# Side-chain changes in a minibinder designed against an IS110 family transposase

## Sequences and site

The target was an IS110 family transposase from Eubacteriales, possibly a single domain of the protein: MIKENFIYVGIDLHKETHTAVMIDCYNQKLGEITFPNRPADFPKLVTKVKKCNTDGKEVVYGLENAYGYGRALAVWLIDKGYLVKDVNTAISHRQAKHRGAMYRKSDSDDVEAIALATLNMLDKLPNACPNDAY

The starting design was a helical minibinder of 73 residues: SLVQRIIDLFREFGLDEYAESLEDVYEDSDDAEDVVDVAEFQIEFLADEGDDDLEDIIEALEDAVDELKEELQ

Computed backbone of the complex, before any changes:
Amino acid sequence: MIKENFIYVGIDLHKETHTAVMIDCYNQKLGEITFPNRPADFPKLVTKVKKCNTDGKEVVYGLENAYGYGRALAVWLIDKGYLVKDVNTAISHRQAKHRGAMYRKSDSDDVEAIALATLNMLDKLPNACPNDAY
Amino acid sequence: SLVQRIIDLFREFGLDEYAESLEDVYEDSDDAEDVVDVAEFQIEFLADEGDDDLEDIIEALEDAVDELKEELQ
Repeated sequence: MIKENFIYVGIDLHKETHTAVMIDCYNQKLGEITFPNRPADFPKLVTKVKKCNTDGKEVVYGLENAYGYGRALAVWLIDKGYLVKDVNTAISHRQAKHRGAMYRKSDSDDVEAIALATLNMLDKLPNACPNDAY
Repeated sequence: SLVQRIIDLFREFGLDEYAESLEDVYEDSDDAEDVVDVAEFQIEFLADEGDDDLEDIIEALEDAVDELKEELQ
């Protein structure tokens, strides 16, 4: 995959809310959004990403914990045909330490690391495969 | 406004979380195009659930969103 053809959306998934950060291939922040963990609000993510994606690049979503609180969002994104990558905690922590970057006060130093991991590991990260055991 | 009409319609049908989401979107961005985009995804999600009892509700919501889209052209 050619990294310049994508924007990267790192998502930190929690019980009640999710926080996403969008970056380009140069790790420049394009935007961020925090939204409730409910289906009515999942479109807010995609709408915000569309607004930040002014060049119309491909989008890759990097999710940490897609099989827990993030399962509903991950299933929804995959069903819409979006590219969704599984970012394990060890990878995101290594990226955060390497960058030394400060996150917003939403306790999201992990979200920047998840986005950076998605960028740096684009070709190595597995696709998310949440169990759709409906 | 047509934005408020859409929000009120979601509430009328008992879809309060969907209406709250649209209120937040419009308050945060002041952009009716964002309301259209989010509402269209919401309607698609409702349709994908396959509940035949929602068909008339979905049609009414689609018509309201289409009216706003025409105004924005």

The site on the target was mostly helical. It combined nonpolar side chains (P39, A40, P43, V46 and W76) with the polar T47, the acidic D41 and a set of basic residues (K44, K50, K51, K80 and, in a loop, R38). The binder faced it with helices 2 and 3 and the loop between them.

All structures and outcomes reported here were computed by a predictive model rather than measured, and real binding may differ. Each candidate was built from, and compared with, the best design up to that point, called the template.

## D to Y at position 31

Changing D to Y at position 31 gave a much poorer predicted binder, and the template was kept. From the loop between helices 2 and 3, the binder's D31 had formed a salt bridge with the target's K51. The uncharged tyrosine only grazed that lysine, which suggests that an aromatic ring was a poor substitute for the charge pairing.

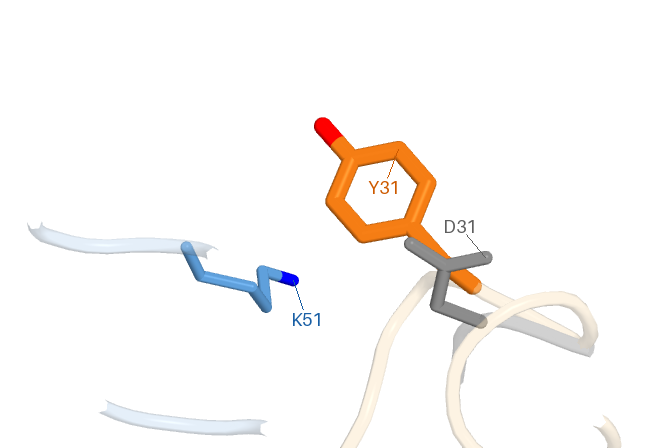
D to Y at binder position 31 beside the target's K51, with the old side chain in gray, the new one in orange and target residues in blue. Throughout, dashed lines are the polar contacts of just the one model drawn; only those that persist from model to model count as bonds in the text.

## S to V at position 29

With S to V at position 29, in helix 2, predicted affinity decreased and the change was dropped. Serine had only brushed the target's K51, and valine made no lasting contact with the target. So small a difference hardly explains the result, although a β-branched residue may have been awkward near the end of the helix.

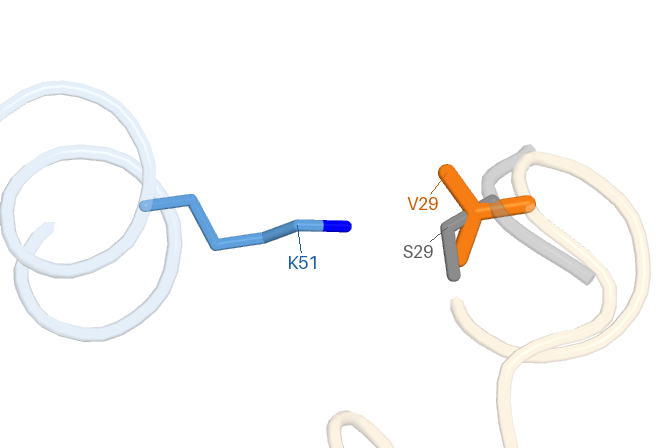
S to V at binder position 29, shown with the target's K51.

## D to S at position 24 and F to M at position 41

Together, D to S at position 24 and F to M at position 41 improved the modelled interface, and this candidate became the template. In helix 2, the binder's D24 had formed a salt bridge with the target's K44 but also lay near the like charge of the target's D41. Serine removed that clash of charges and hydrogen-bonded to K44.

In helix 3, the binder's F41 had rested against the target's P43, V46 and W76, whereas the more flexible methionine met P43, V46 and K80. Reduced repulsion or a better nonpolar fit could have been responsible, but neither change was tested alone.

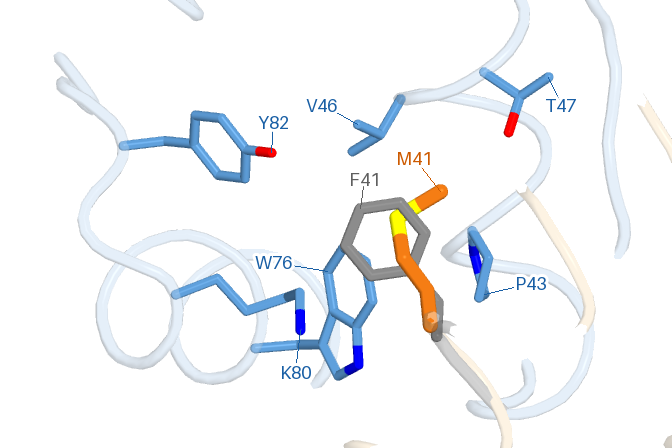
F to M at binder position 41, with the target's P43, V46, T47, W76, K80 and Y82.

## F to I at position 45

The change of F to I at position 45, in helix 3, produced a better predicted binder and was carried into the template. Phenylalanine had lain against the target's P39 and W76. Isoleucine kept these partners and added P43, while the binder's V38 gained contact with the target's K44. The compact, branched side chain probably fitted this nonpolar patch more closely than the flat ring had.

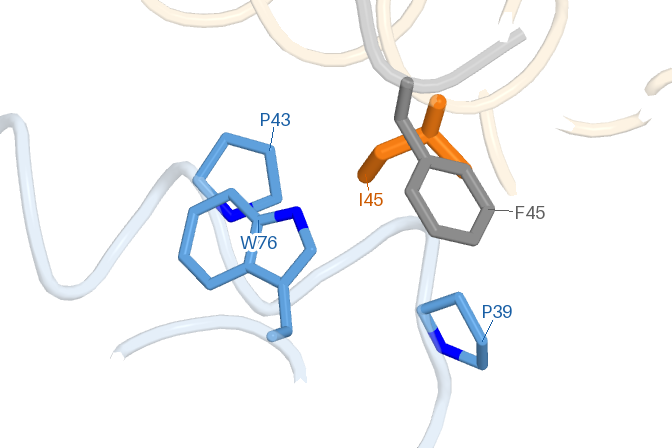
F to I at binder position 45, with the target's P39, P43 and W76.

## I to A at position 45

Computed binding went down sharply with I to A at position 45, so isoleucine stayed. Where isoleucine had nestled among the target's P39, P43 and W76, alanine scarcely reached W76 and K80. The binder's M41, which touched W76 in the current template, lost that contact too. A methyl group was apparently too small to fill the patch, so the earlier gain was unlikely to reflect smaller size alone.

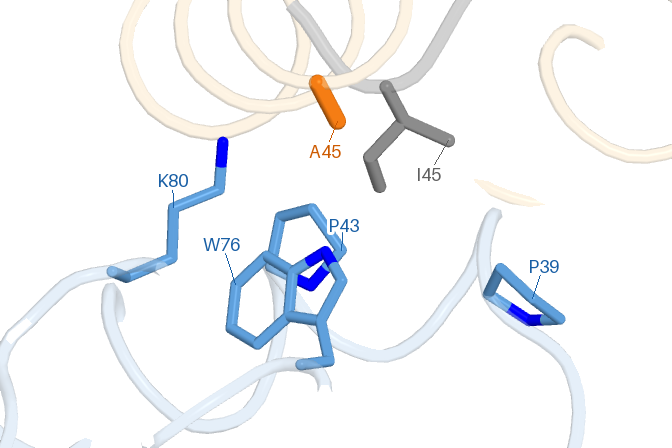
I to A at binder position 45, with the target's P39, P43, W76 and K80.

## E to K at position 12

Exchanging E for K at position 12 left predicted affinity about the same, and the template stood. This residue lay in helix 1, and neither side chain engaged the target consistently. The charge reversal was presumably too remote from the interface to matter.

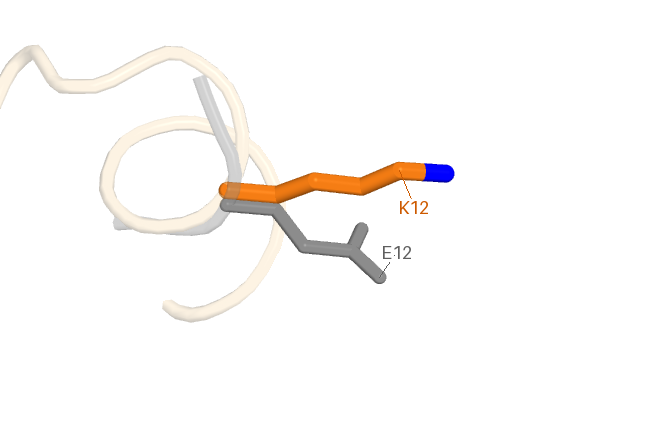
E to K at binder position 12, with no target residue near enough to be drawn.

## S to W at position 24

After S to W at position 24, the candidate was about as likely to bind, by the model, and serine was retained. The hydrogen bond to the target's K44 gave way to packing of the indole ring against the target's I33 and K44. The position evidently had room for a large residue, though the extra surface brought no net benefit.

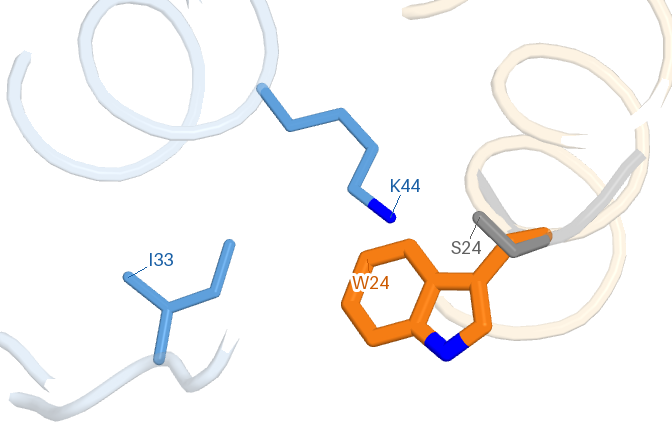
S to W at binder position 24, with the target's I33 and K44.

## V to K at position 38

The change of V to K at position 38, in helix 3, made binding far less likely by the model, and it was discarded. Valine had sat against the target's P43, K44 and T47. The candidate could not be placed reliably on the target, so its contacts were unknown. Plausibly, lysine was too long for the space and brought an unwelcome positive charge close to the target's K44.

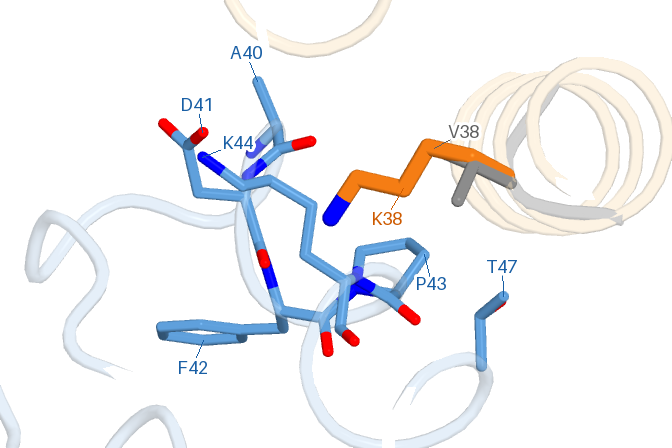
V to K at binder position 38, laid onto the template's pose, with the target's A40, D41, F42, P43, K44 and T47.

## E to D at position 44

Shortening E to D at position 44, in helix 3, made no appreciable difference to computed binding and was not adopted. Glutamate had formed a salt bridge with the target's K80, which aspartate only just reached. The full pairing therefore seemed dispensable as long as an acidic residue remained nearby.

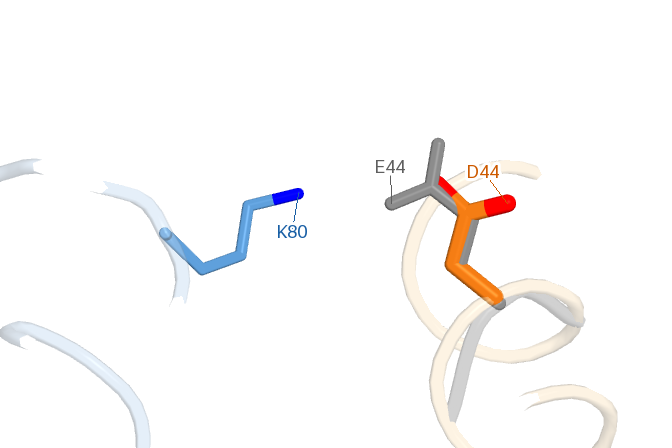
E to D at binder position 44, with the target's K80.

## Q to Y at position 42

With Q to Y at position 42, in helix 3, the modelled interface deteriorated greatly, and glutamine was kept. Tyrosine preserved the hydrogen bond to the backbone of the target's A40 and added contact with P43. Elsewhere, however, the binder's S21 lost its own bond to that backbone, and the binder's D34 no longer lay against the target's T47 and K51. The bulky ring may have shifted the binder, costing more than it gained locally.

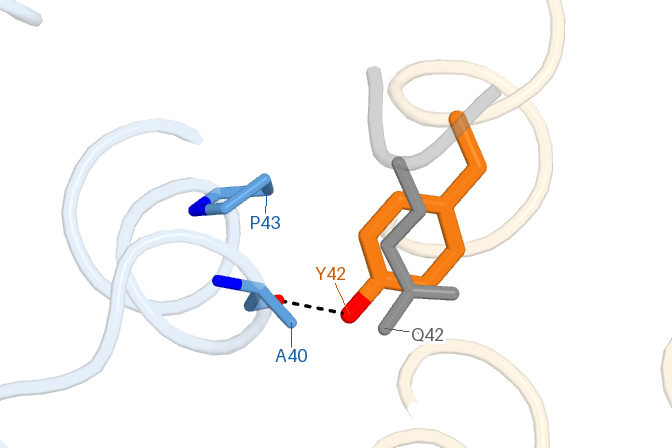
Q to Y at binder position 42, with the target's A40 and P43.

## D to Q at position 37 and V to Y at position 38

Combining D to Q at position 37 with V to Y at position 38 decreased predicted affinity, and neither change was retained. In helix 3, the binder's D37 had touched and hydrogen-bonded to the target's T47 and formed a salt bridge with K50. Glutamine offered only a hydrogen bond to K50. Tyrosine stayed against the target's P43 and K44 and bonded to the A40 backbone, but lost T47.

The binder's S21 gained packing against A40, while its D31 lost the salt bridge to K51 and its D34 drew away from T47 and K51. Crowding at position 38 would agree with the lysine result, but the lost charge at position 37 could also have contributed.

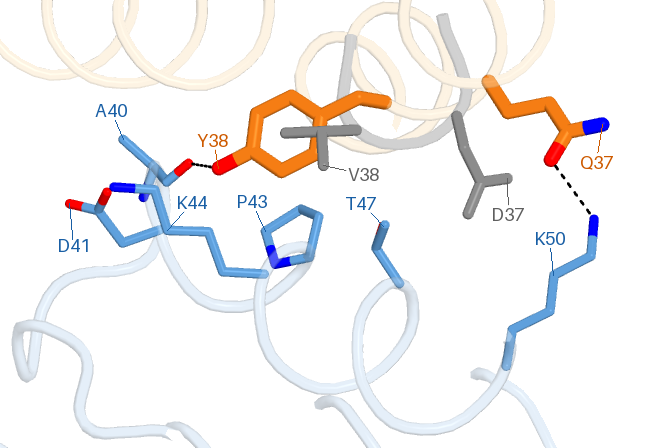
V to Y at binder position 38 and D to Q at position 37, with the target's A40, D41, P43, K44, T47 and K50.

## S to I at position 24

Predicted affinity held roughly steady with S to I at position 24, and the template was unchanged. Isoleucine could not make serine's hydrogen bond to the target's K44 and had only glancing contact with it. Since tryptophan had also been tolerated, that bond appeared to contribute little.

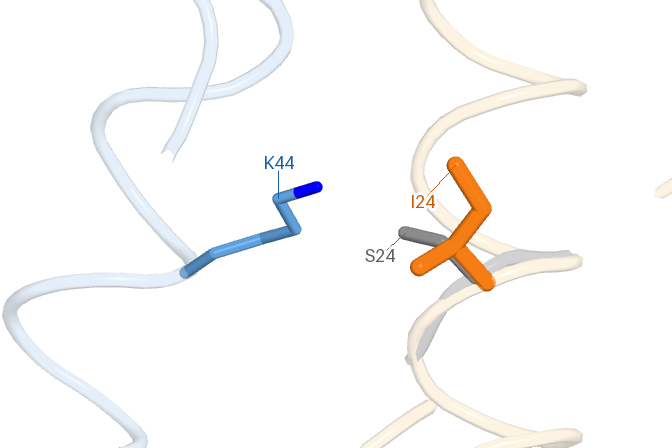
S to I at binder position 24, with the target's K44.

## Y to F at position 18

The change of Y to F at position 18, in helix 2, gave an equivalent predicted binder and was not taken forward. Both rings rested against the target's A40, which implied that the hydroxyl group added little to this nonpolar contact.

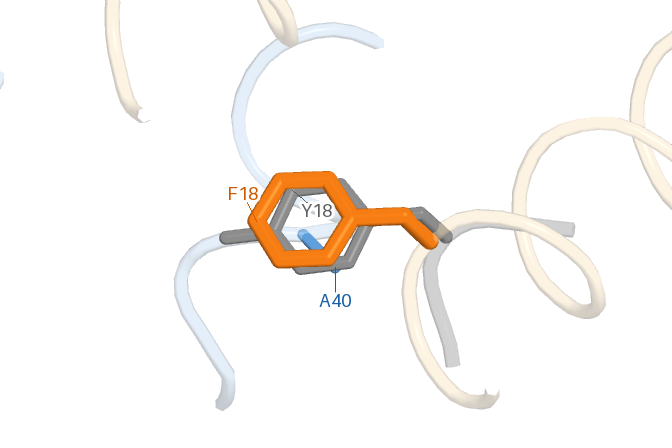
Y to F at binder position 18, with the target's A40.

## D to A at position 34 and E to D at position 44

Making D to A at position 34 alongside E to D at position 44 left the modelled interface neither better nor worse, and the template remained. In helix 3, the binder's D34 had lain against the target's T47 and K51 and formed a salt bridge with the latter. Alanine hardly reached either. The binder's D44 this time maintained the salt bridge to the target's K80. As that change had been neutral alone, D34 also seemed expendable, perhaps because the binder's D31 remained available to K51.

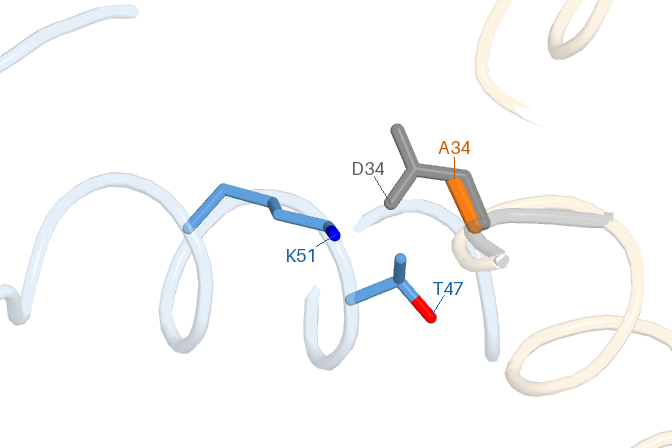
D to A at binder position 34, with the target's T47 and K51.

## E to D at position 20

Computed binding was essentially unmoved by E to D at position 20, in helix 2, and glutamate stayed. The salt bridge to the target's R38 dwindled to a marginal contact with the shorter side chain. The binder's E17, which also paired with R38, may have sufficed.

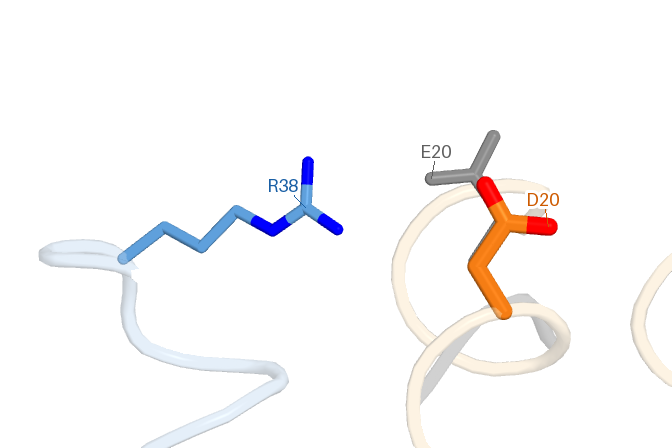
E to D at binder position 20, with the target's R38.

## D to E at position 37

Lengthening D to E at position 37 made binding no more or less likely by the model, so aspartate was kept. Glutamate preserved the salt bridge to the target's K50 but gave up both the hydrogen bond and the packing with T47. Those T47 contacts were apparently not essential while the charge pairing survived.

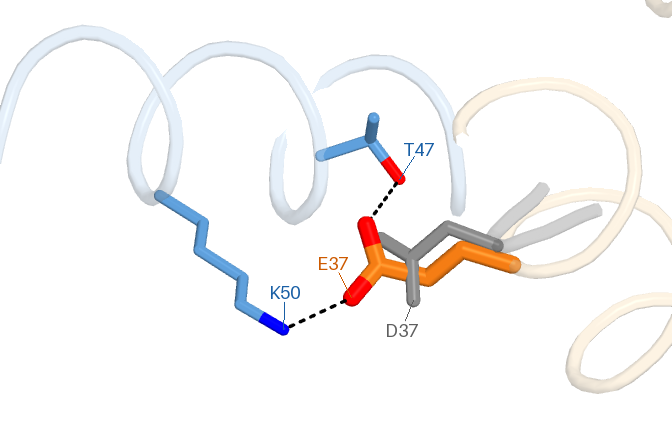
D to E at binder position 37, with the target's T47 and K50.

## E to D at position 17 and D to R at position 53

The pairing of E to D at position 17 with D to R at position 53 left predicted affinity much as it was and did not replace the template. In helix 2, aspartate reproduced glutamate's packing and salt bridge with the target's R38. Position 53, in helix 4, had no persistent contact with the target as either residue.

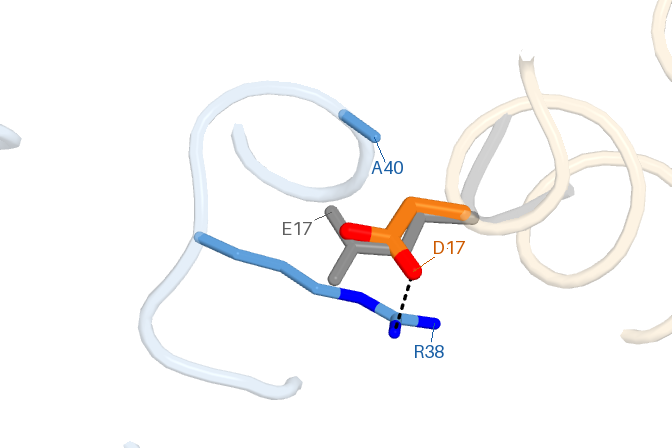
E to D at binder position 17, with the target's R38 and A40.

## The final design and what the target favors

The best design carried D to S at position 24, F to M at position 41 and F to I at position 45. It was a better predicted binder than the starting design, and its interface was modelled with confidence.

Its sequence was: SLVQRIIDLFREFGLDEYAESLESVYEDSDDAEDVVDVAEMQIEILADEGDDDLEDIIEALEDAVDELKEELQ

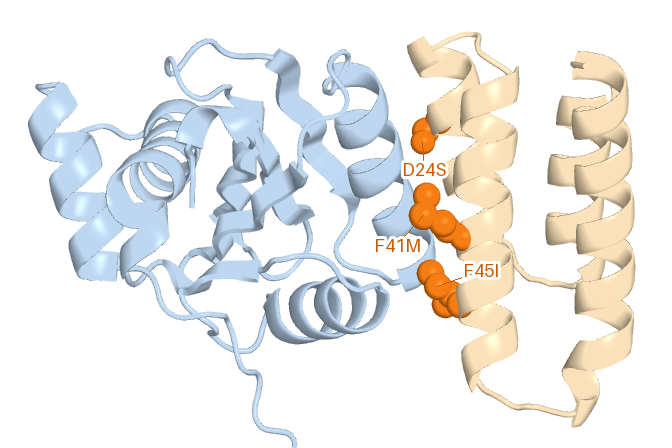
The whole final complex, with the target in pale blue, the binder in pale orange and the side chains that differ from the start as orange spheres.

The predictions favored a closely fitted nonpolar center on the binder's helix 3, with V38, M41 and I45 covering the target's P39, P43, V46 and W76 and reaching K44 and T47. Position 45 did best with a medium-sized, branched side chain, and position 38 with the compact valine. Methionine suited position 41, though its contribution was never isolated. Beside this center, the binder's Q42 and S21 hydrogen-bonded to the backbone of the target's A40, against which either aromatic residue tried at position 18 served.

Around the edge, the predictions favored acidic side chains facing the target's basic residues, most clearly D31 opposite K51. Binder positions 17, 20, 37 and 44 accepted either acid, position 34 tolerated alanine, and position 24 accommodated neutral residues of very different sizes. The changes to avoid, by the model, were shrinking position 45 to alanine, putting tyrosine at 31 or 42, placing valine at 29, and introducing lysine, or probably any bulky residue, at 38.